# Designing a nanobody against a pilus assembly protein

The target is a pilus assembly protein from Enterobacteriaceae, or possibly one domain of it: MKRSIVLASLLFFISHTANANQDLCNTYKFKPLGEPDPEARKCLNFSELFSVRVIIDGVNFVPQVIGLFMTQTSTMKHGDEITSLTLQVLKNTDIYTVRFHTQHNDQNVNWEGRMQPGEDRTMNVDGHLVRILFVRQVRNK

The starting binder is a nanobody: QVQLVESGGGLVQAEGSLRLSCLVSGDDFGFYNLGWYRQAPGKQREFVARIYGLDNTDYADSVRGRFTISKDNSKKTLYLQMGSLQPEDTAVYYCRLRTQNIYWGQGTQVTVSS

In silico complex, binder last:
């Protein structure tokens, strides 16, 4: 009886400790893209890599190579006109969430949603024509 | 290569109307991010109207309710219908196409007399 109680306590403690970081990354409310989110750095995971291309109203952003929970920003400049795209891919169990934020002088577009690797989706985001290509990246040397 | 050519400018009396056209030519371009800008003498180029995405429109406050932007995808043409014109609308009007690059036309002069 005493030995069984100690084993149950150790298994509970080990199981509880092993789930702590996973529970954080699964339950954390990530801040809006474009805002600093230092807690998200704790969830960075490069075991899976993706190429994500976003096209918004005919503006074709260069595909971004991104890991899990990584925030990636790309910028286009034309004189003083700056356009940025910030991307993130989240994972909870087998479910992927793609998030993006664009910033262009007088407009911001924000979106997040579930996507499957290999998906090519065209959609309406607040009247914007958005296409996302979400593809697993084959590692290059 | 993408080219934009504006037309339809001219001299008009106050309270009059004009319709500007912008013919867009060239290879393979997205017709989803288009606008009109204007530049009066001695001033910086300013936004007038845009049509983007799924035909959403936006206007500068100074022209809202008087100007209407539209497009015809089959003719590759952008339009600006200008009504209730005032002398303050006098400027060179430029059309703009955005893709991963920004393309401008050469401009068309609009002059509104008292």
């Amino acid at each position: 009886m005493k030995r069984s109680i100690v084993l149950a306590s150790l298994l509970f403690f080990i199981s509880h400790t092993a789930n702590a970081n996973q529970d954080l990354c699964n339950t954390y409310k990530f801040k809006p893209l474009g805002e600093p989110d230092p807690e998200a750095r704790k969830c960075l995971n490069f075991s899976e890599l993706f190429s994500v291309r976003v096209i918004i109203d005919g503006v074709n952003f260069v595909p971004q190579v991104i890991g899990l929970f990584m925030t990636q920003t790309s910028t286009m400049k034309h004189g003083d006109e700056i356009t940025s795209l910030t991307l993130q891919v989240l994972k909870n169990t087998d479910i992927y969430t793609v998030r993006f934020h664009t910033q262009h002088n007088d407009q911001n577009v924000n979106w997040e949603g579930r996507m499957q690797p290999g998906e090519d989706r065209t959609m309406n985001v607040d009247g914007h024509l958005v296409r996302i290509l979400f593809v697993r990246q084959v590692r290059n040397k | 290569q993408v080219q934009l050519v504006e037309s339809g400018g001219g001299l008009v009396q106050a309270e009059g109307s004009l319709r500007l056209s912008c013919l867009v030519s060239g290879d393979d371009f997205g017709f989803y991010n288009l606008g009109w800008y204007r530049q009066a003498p001695g001033k910086q180029r300013e936004f007038v109207a845009r049509i983007y995405g799924l035909d959403n429109t936006d206007y500068a406050d100074s022209v809202r309710g008087r100007f209407t932007i539209s497009k015809d995808n089959s003719k590759k043409t952008l339009y600006l219908q200008m009504g209730s014109l005032q002398p303050e609308d006098t400027a060179v009007y430029y059309c703009r196409l955005r893709t991963q690059n920004i393309y401008w036309g050469q401009g068309t002069q609009v002059t509104v007399s008292s």

Residues are numbered sequentially along each chain, not by an antibody scheme. All structures and outcomes here are computed by a predictive model rather than measured.

The site on the target mixes acidic residues, including D57, D80, E81 and D126, with histidines H78 and H128 and hydrophobic V59 and L129. At the start, the binder's first binding loop, CDR1, lies against target D57 and L129. CDR2 follows the target stretch from N124 to L129, and CDR3 reaches target V59, H78 and E81. Each new design is made from the best so far, called the working design.

## Design 1: L54V and N56K

If the L54V and N56K variant is made, does it lose grip on the target?

Prediction: No, its grip stays about the same, and the starting sequence remains the working design.

Binder V54 keeps the backbone hydrogen bond to target G127 and packs there, giving up leucine's contacts with target N124 and L129. At binder position 56, the hydrogen bond moves from the backbone of target G127 to that of D126. These exchanges may roughly balance.

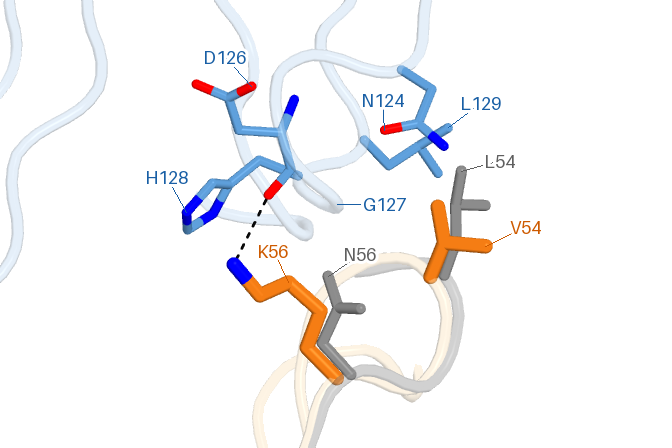
L54V and N56K are shown near target N124, D126, G127 and L129, with old side chains gray, new ones orange and target residues blue. Here and below, any dashes link polar atoms that lie close in one sampled model; the text counts only contacts that most of the models share.

## Design 2: R98L

Is R98L worth keeping for binding purposes?

Prediction: No, binding declines with it.

Binder R98 forms a salt bridge with target E81, hydrogen-bonds to T83 and rests against V59. Leucine can make neither polar interaction, which probably explains the loss, though the variant cannot be placed reliably on the target.

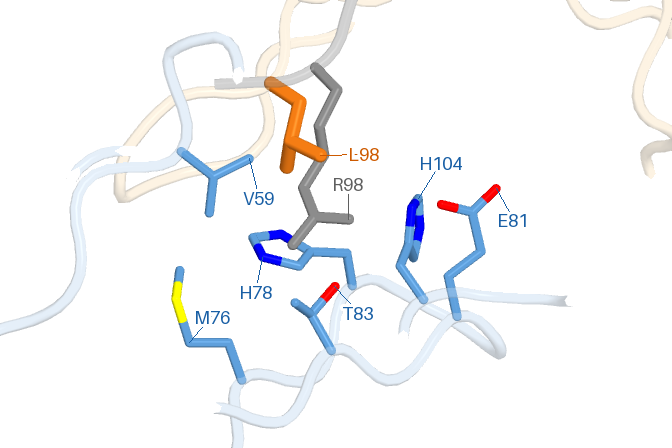
R98L is shown with target V59, H78, E81 and T83.

## Design 3: Y32L and Y52P

Do Y32L and Y52P leave the nanobody binding any differently from the working design?

Prediction: Yes, more weakly.

Binder Y32 lies against target D57 and L129, and binder Y52 against target H128. Both rings disappear, and proline also constrains the CDR2 backbone. Either change could be responsible, and the new contacts are uncertain.

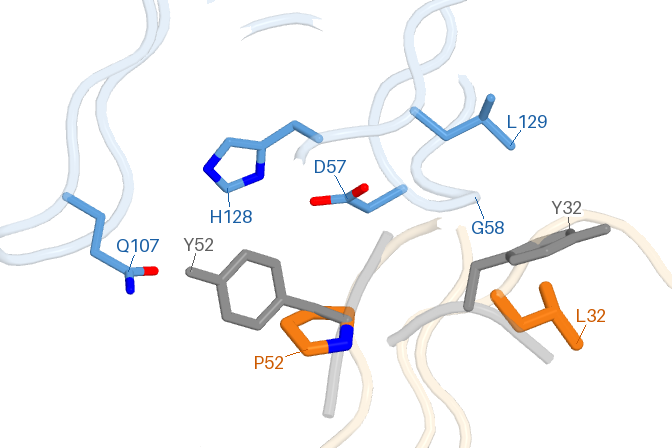
Y32L and Y52P are shown with target D57, H128 and L129.

## Design 4: R50Y and Y52S

With R50Y and Y52S, does the binder lose grip?

Prediction: Yes, its grip loosens.

Binder R50 only grazes target Q107, but replacing it removes a positive charge near an acidic site. Serine is also probably too small to cover target H128 as binder Y52 does. No dependable arrangement emerges, and the two effects cannot be separated.

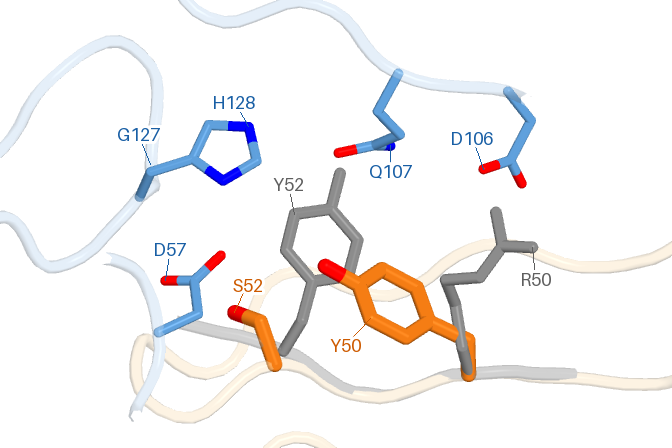
R50Y and Y52S are laid onto the earlier design's pose, near target D106, Q107 and H128.

## Design 5: Y32W and Q100N

If Y32W and Q100N are adopted, are they worth keeping?

Prediction: No, binding falls off with them.

Tryptophan puts a larger ring where binder Y32 meets target D57 and L129. Asparagine shortens binder Q100, whose backbone hydrogen-bonds to target H78. Crowding and lost reach are both plausible, but the modelled complex is too uncertain to show either.

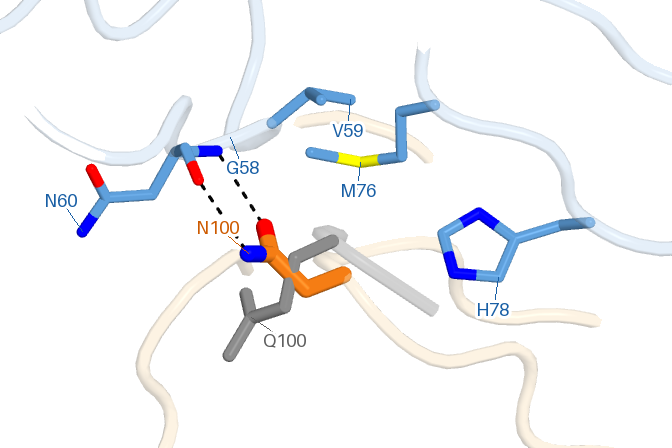
Q100N is shown with target V59, N60 and H78.

## Design 6: R50S and N101A

Does the nanobody bind any differently with R50S and N101A?

Prediction: Yes, it binds more weakly.

Binder R50 and N101 merely brush target Q107 and H78, respectively, and the variant has no reliable placement. The contacts do not explain this loss.

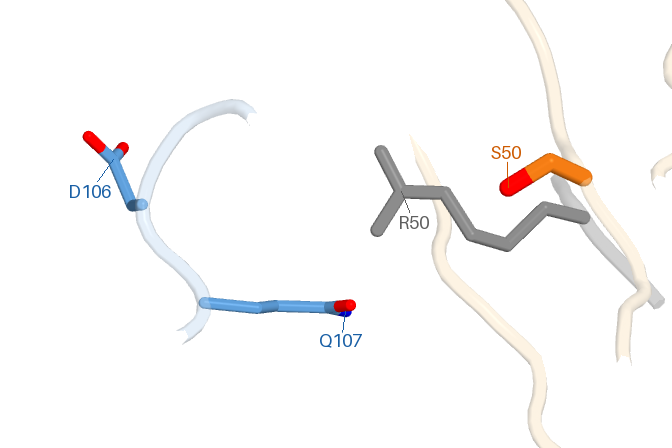
R50S is shown with target D106 and Q107.

## Design 7: Y32F

If the Y32F variant is made, does it lose its grip?

Prediction: Yes, its grip slackens.

This change removes only the hydroxyl from the ring beside target D57 and L129. The new geometry is unresolved, but the result suggests that the hydroxyl matters, perhaps because it suits these partly polar surroundings.

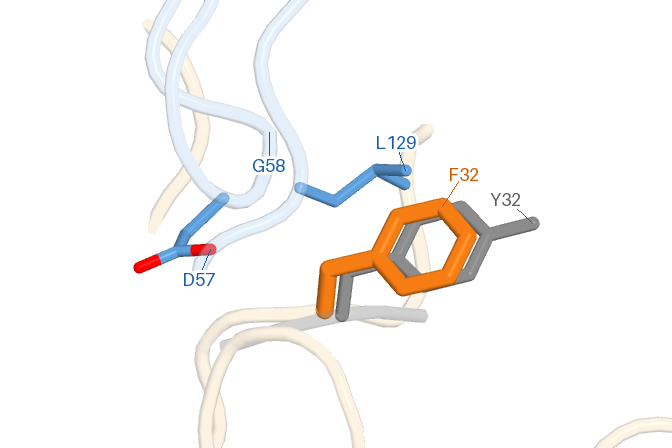
Y32F is shown with target D57, G58 and L129.

## Design 8: F31Y and D55G

Are F31Y and D55G worth keeping for the sake of binding?

Prediction: Yes, binding improves, and both enter the working design.

Binder F31 has no steady partner, whereas Y31 rests on target L129. Binder position 55 makes no lasting contact before or after, but glycine adds flexibility and removes a negative charge near an acidic surface. Either change may supply the gain.

Their neighbours shift too. Binder Y32 moves from target D57 and L129 to G58, and binder G53 loses its backbone hydrogen bond to target D57. Binder R50 and L54 gain packing against target D106 and G127, respectively.

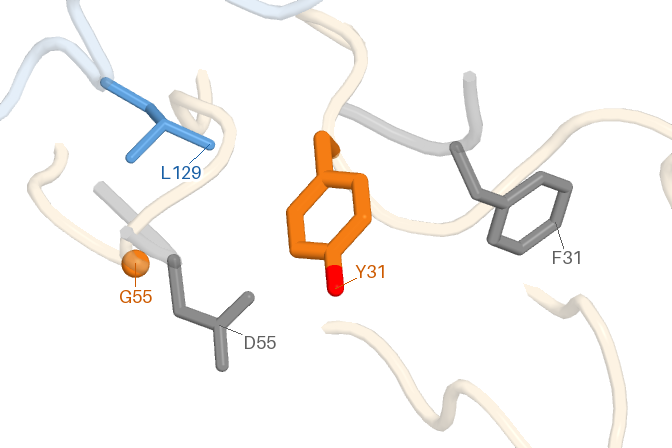
F31Y and D55G are shown with target L129.

## Design 9: L54G and T99S

Do L54G and T99S make the nanobody bind differently from the new working design?

Prediction: No, essentially no differently, so the pair is set aside.

Binder L54 touches target N124, G127, H128 and L129, while G54 instead hydrogen-bonds through its backbone to N124 and G127. Binder position 99 makes only glancing contact either way. Elsewhere, binder R50 gains a salt bridge to target E81, while binder Y32 and N33 lose packing contacts. Gains and losses appear to cancel.

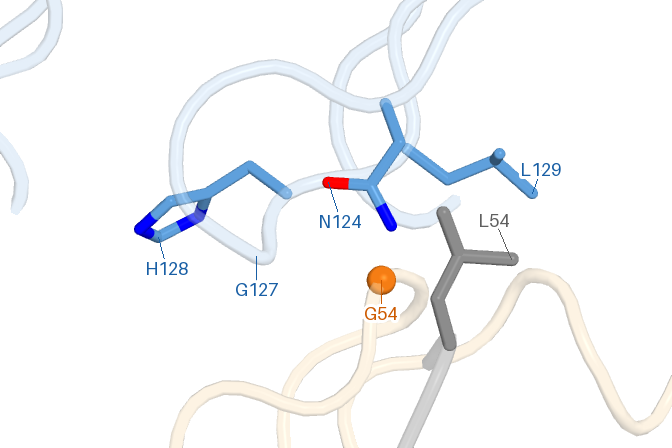
L54G is shown with target N124, G127, H128 and L129.

## Design 10: I102N

Does I102N cost the binder its grip?

Prediction: Yes, its grip loosens greatly.

Binder I102 sits against target H78 and E81. Asparagine is similar in size but polar, and with it no clear binding position emerges. A hydrophobic surface seems important here.

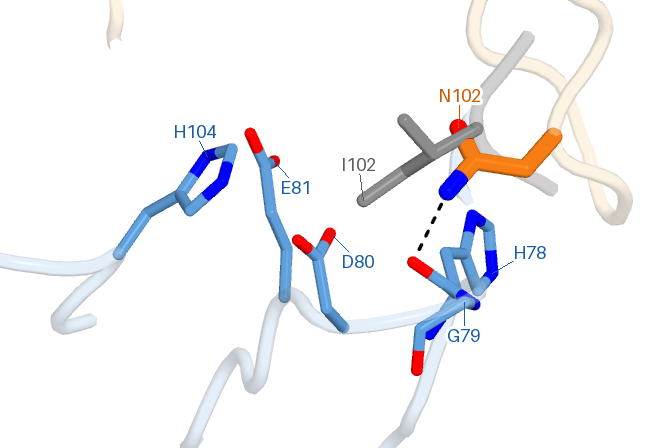
I102N is shown with target H78, D80 and E81.

## Design 11: L54V and I102T

If L54V and I102T are adopted, do they earn their place?

Prediction: No, binding declines sharply.

Valine shortens the side chain lying along target G127 to L129. Threonine keeps isoleucine's branching but offers target H78 and E81 a smaller, more polar surface. The new contacts are unknown, and although the result echoes I102N, L54V may contribute.

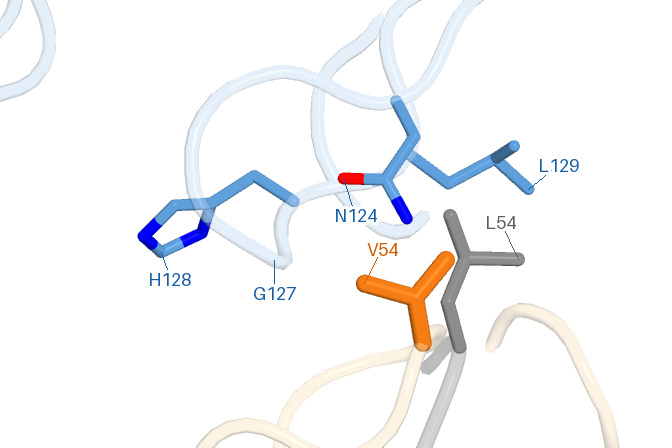
L54V is shown with target N124, G127, H128 and L129.

## Design 12: L54P and I102E

Do L54P and I102E leave the nanobody binding any differently?

Prediction: Yes, far more weakly.

Proline restricts the binder's backbone beside target G127, and glutamate brings a negative charge to a position that faces target E81. Either could disrupt the interface, and there is no trustworthy structure to decide between them.

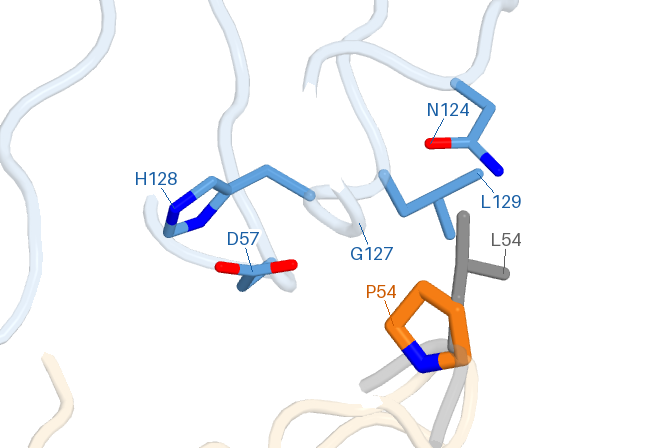
L54P is laid onto the earlier design's pose, near target N124, G127 and L129.

## Design 13: G53S

If the G53S variant is made, does it lose grip on the target?

Prediction: Yes, its grip loosens.

Binder G53 makes only faint contact with target D57, and where serine would sit is unclear. The loop in this working design may lack room for a side chain, or may need glycine's flexibility.

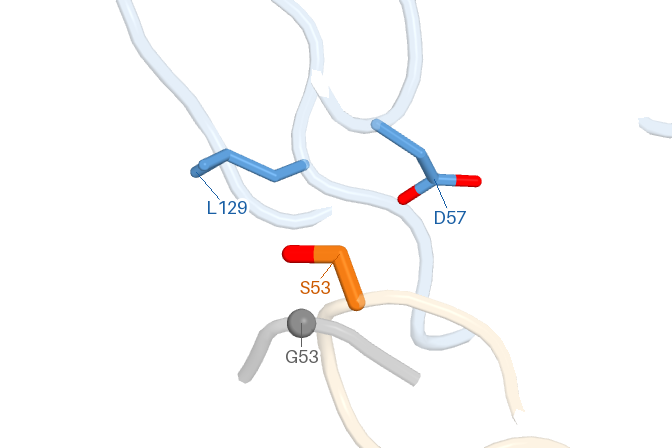
G53S is shown with target D57 and L129.

## Design 14: Y31F and Q100N

Are Y31F and Q100N worth keeping for binding purposes?

Prediction: No, binding declines steeply.

Y31F restores the original residue where binder Y31 meets target L129. Q100N shortens a residue that now lies against target N60 and hydrogen-bonds to its backbone, in addition to bonding with target H78. The variant cannot be positioned with confidence, and this pair alone cannot assign the loss.

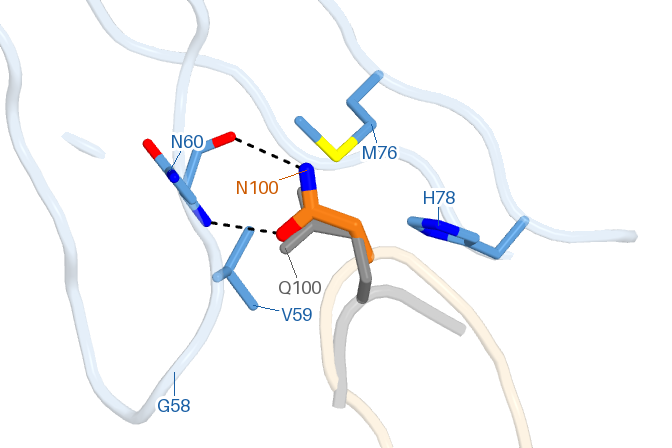
Q100N is shown with target V59, N60 and H78.

## Design 15: Q100N

Does the nanobody bind any differently with Q100N alone?

Prediction: Yes, much more weakly.

Asparagine carries the same amide as glutamine on a chain one carbon shorter. It may fail to reach the backbone of target N60, though its placement is uncertain. This change is enough to cause a large loss without Y31F.

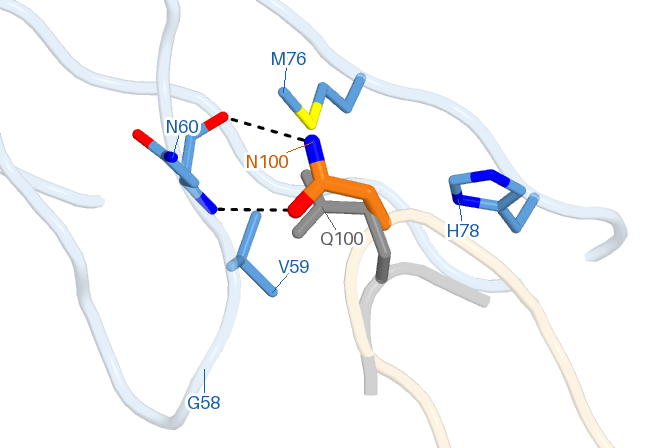
Q100N is shown with target G58, N60 and H78.

## Design 16: L54G and N56K

With L54G and N56K together, does the binder lose grip?

Prediction: No, its grip tightens, and this becomes the working design.

Binder G54 trades leucine's packing for backbone hydrogen bonds to target N124 and G127. Where binder N56 hydrogen-bonds to the backbone of target D126, K56 forms a salt bridge with that residue and a backbone bond with target G127. Binder Y31 also gains a backbone bond to target G58, and binder Y52 settles against target D57 and Q107.

Lysine suits this acidic loop, and glycine may let the backbones fit together. Yet each change also appears in a neutral pair, in designs 1 and 9, so neither earns sole credit.

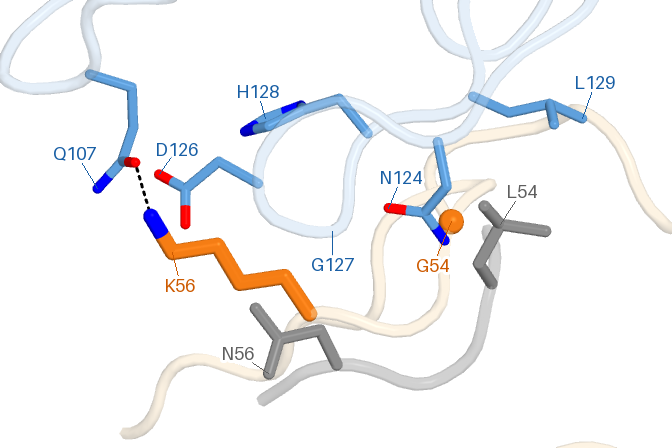
L54G and N56K are shown with target N124, D126 and G127.

## Design 17: G53S

If G53S is adopted in this working design, is it worth keeping?

Prediction: Yes, binding improves greatly, and the change is carried forward.

Binder G53 now has a backbone hydrogen bond to target D57. Serine keeps it, adds hydrogen bonds to D57 and the backbone of target L129, and packs against both. Binder N33 and Y37 gain hydrogen bonds to target E81 and D80, respectively, while binder R98 loses those to target T83 and H104.

The same change weakens predicted binding in design 13, which differs only at binder positions 54 and 56. G54 and K56 presumably seat the loop so that the serine hydroxyl can find partners.

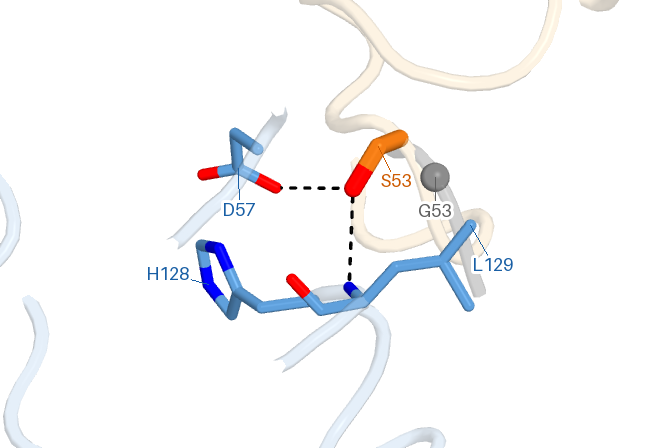
G53S is shown with target D57, H128 and L129.

## The resulting nanobody

The best design overall is design 17: QVQLVESGGGLVQAEGSLRLSCLVSGDDFGYYNLGWYRQAPGKQREFVARIYSGGKTDYADSVRGRFTISKDNSKKTLYLQMGSLQPEDTAVYYCRLRTQNIYWGQGTQVTVSS

It carries F31Y, G53S, L54G, D55G and N56K. Its interface is modelled with confidence, and it is predicted to bind far better than the start.

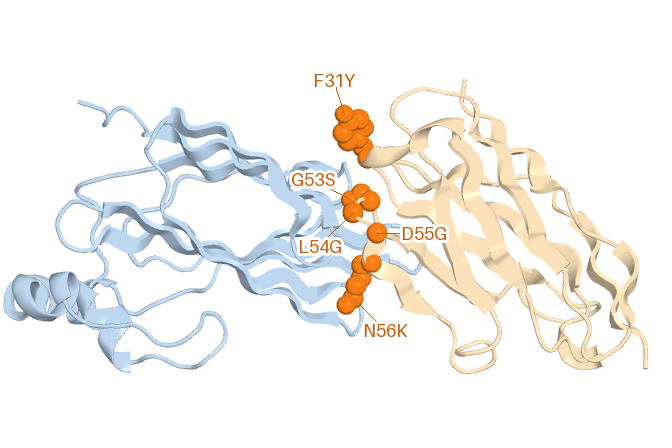
The final complex is shown with the target pale blue, the binder pale orange and the side chains that differ from the start as orange spheres.

## What this target wants from a binder

The predictions favor positive charges and hydrogen-bonding groups facing the target's acids. Binder R50, R96 and R98 form salt bridges in the patch made by target D80 and E81, supported by hydrogen bonds from binder N33 and Y37. Binder K56 pairs with target D126.

In CDR2, they favor aromatic Y52 followed by small residues, with G54 and G55 bonding backbone to backbone with target G127. Serine at binder position 53 helps alongside G54 and K56 but hurts alongside L54 and N56, so a rejected change can deserve another try once its neighbours differ. Elsewhere in the binder, they favor tyrosines at 31 and 32, glutamine's length at 100, and hydrophobic I102 against target H78.

The clearest changes to avoid, each predicted to weaken binding on its own, are removing the hydroxyl of Y32, replacing R98 with leucine, shortening Q100 and putting polar asparagine at 102. Prolines in CDR2 and replacements of R50 or Y52 also fare poorly, although that evidence comes only from paired changes.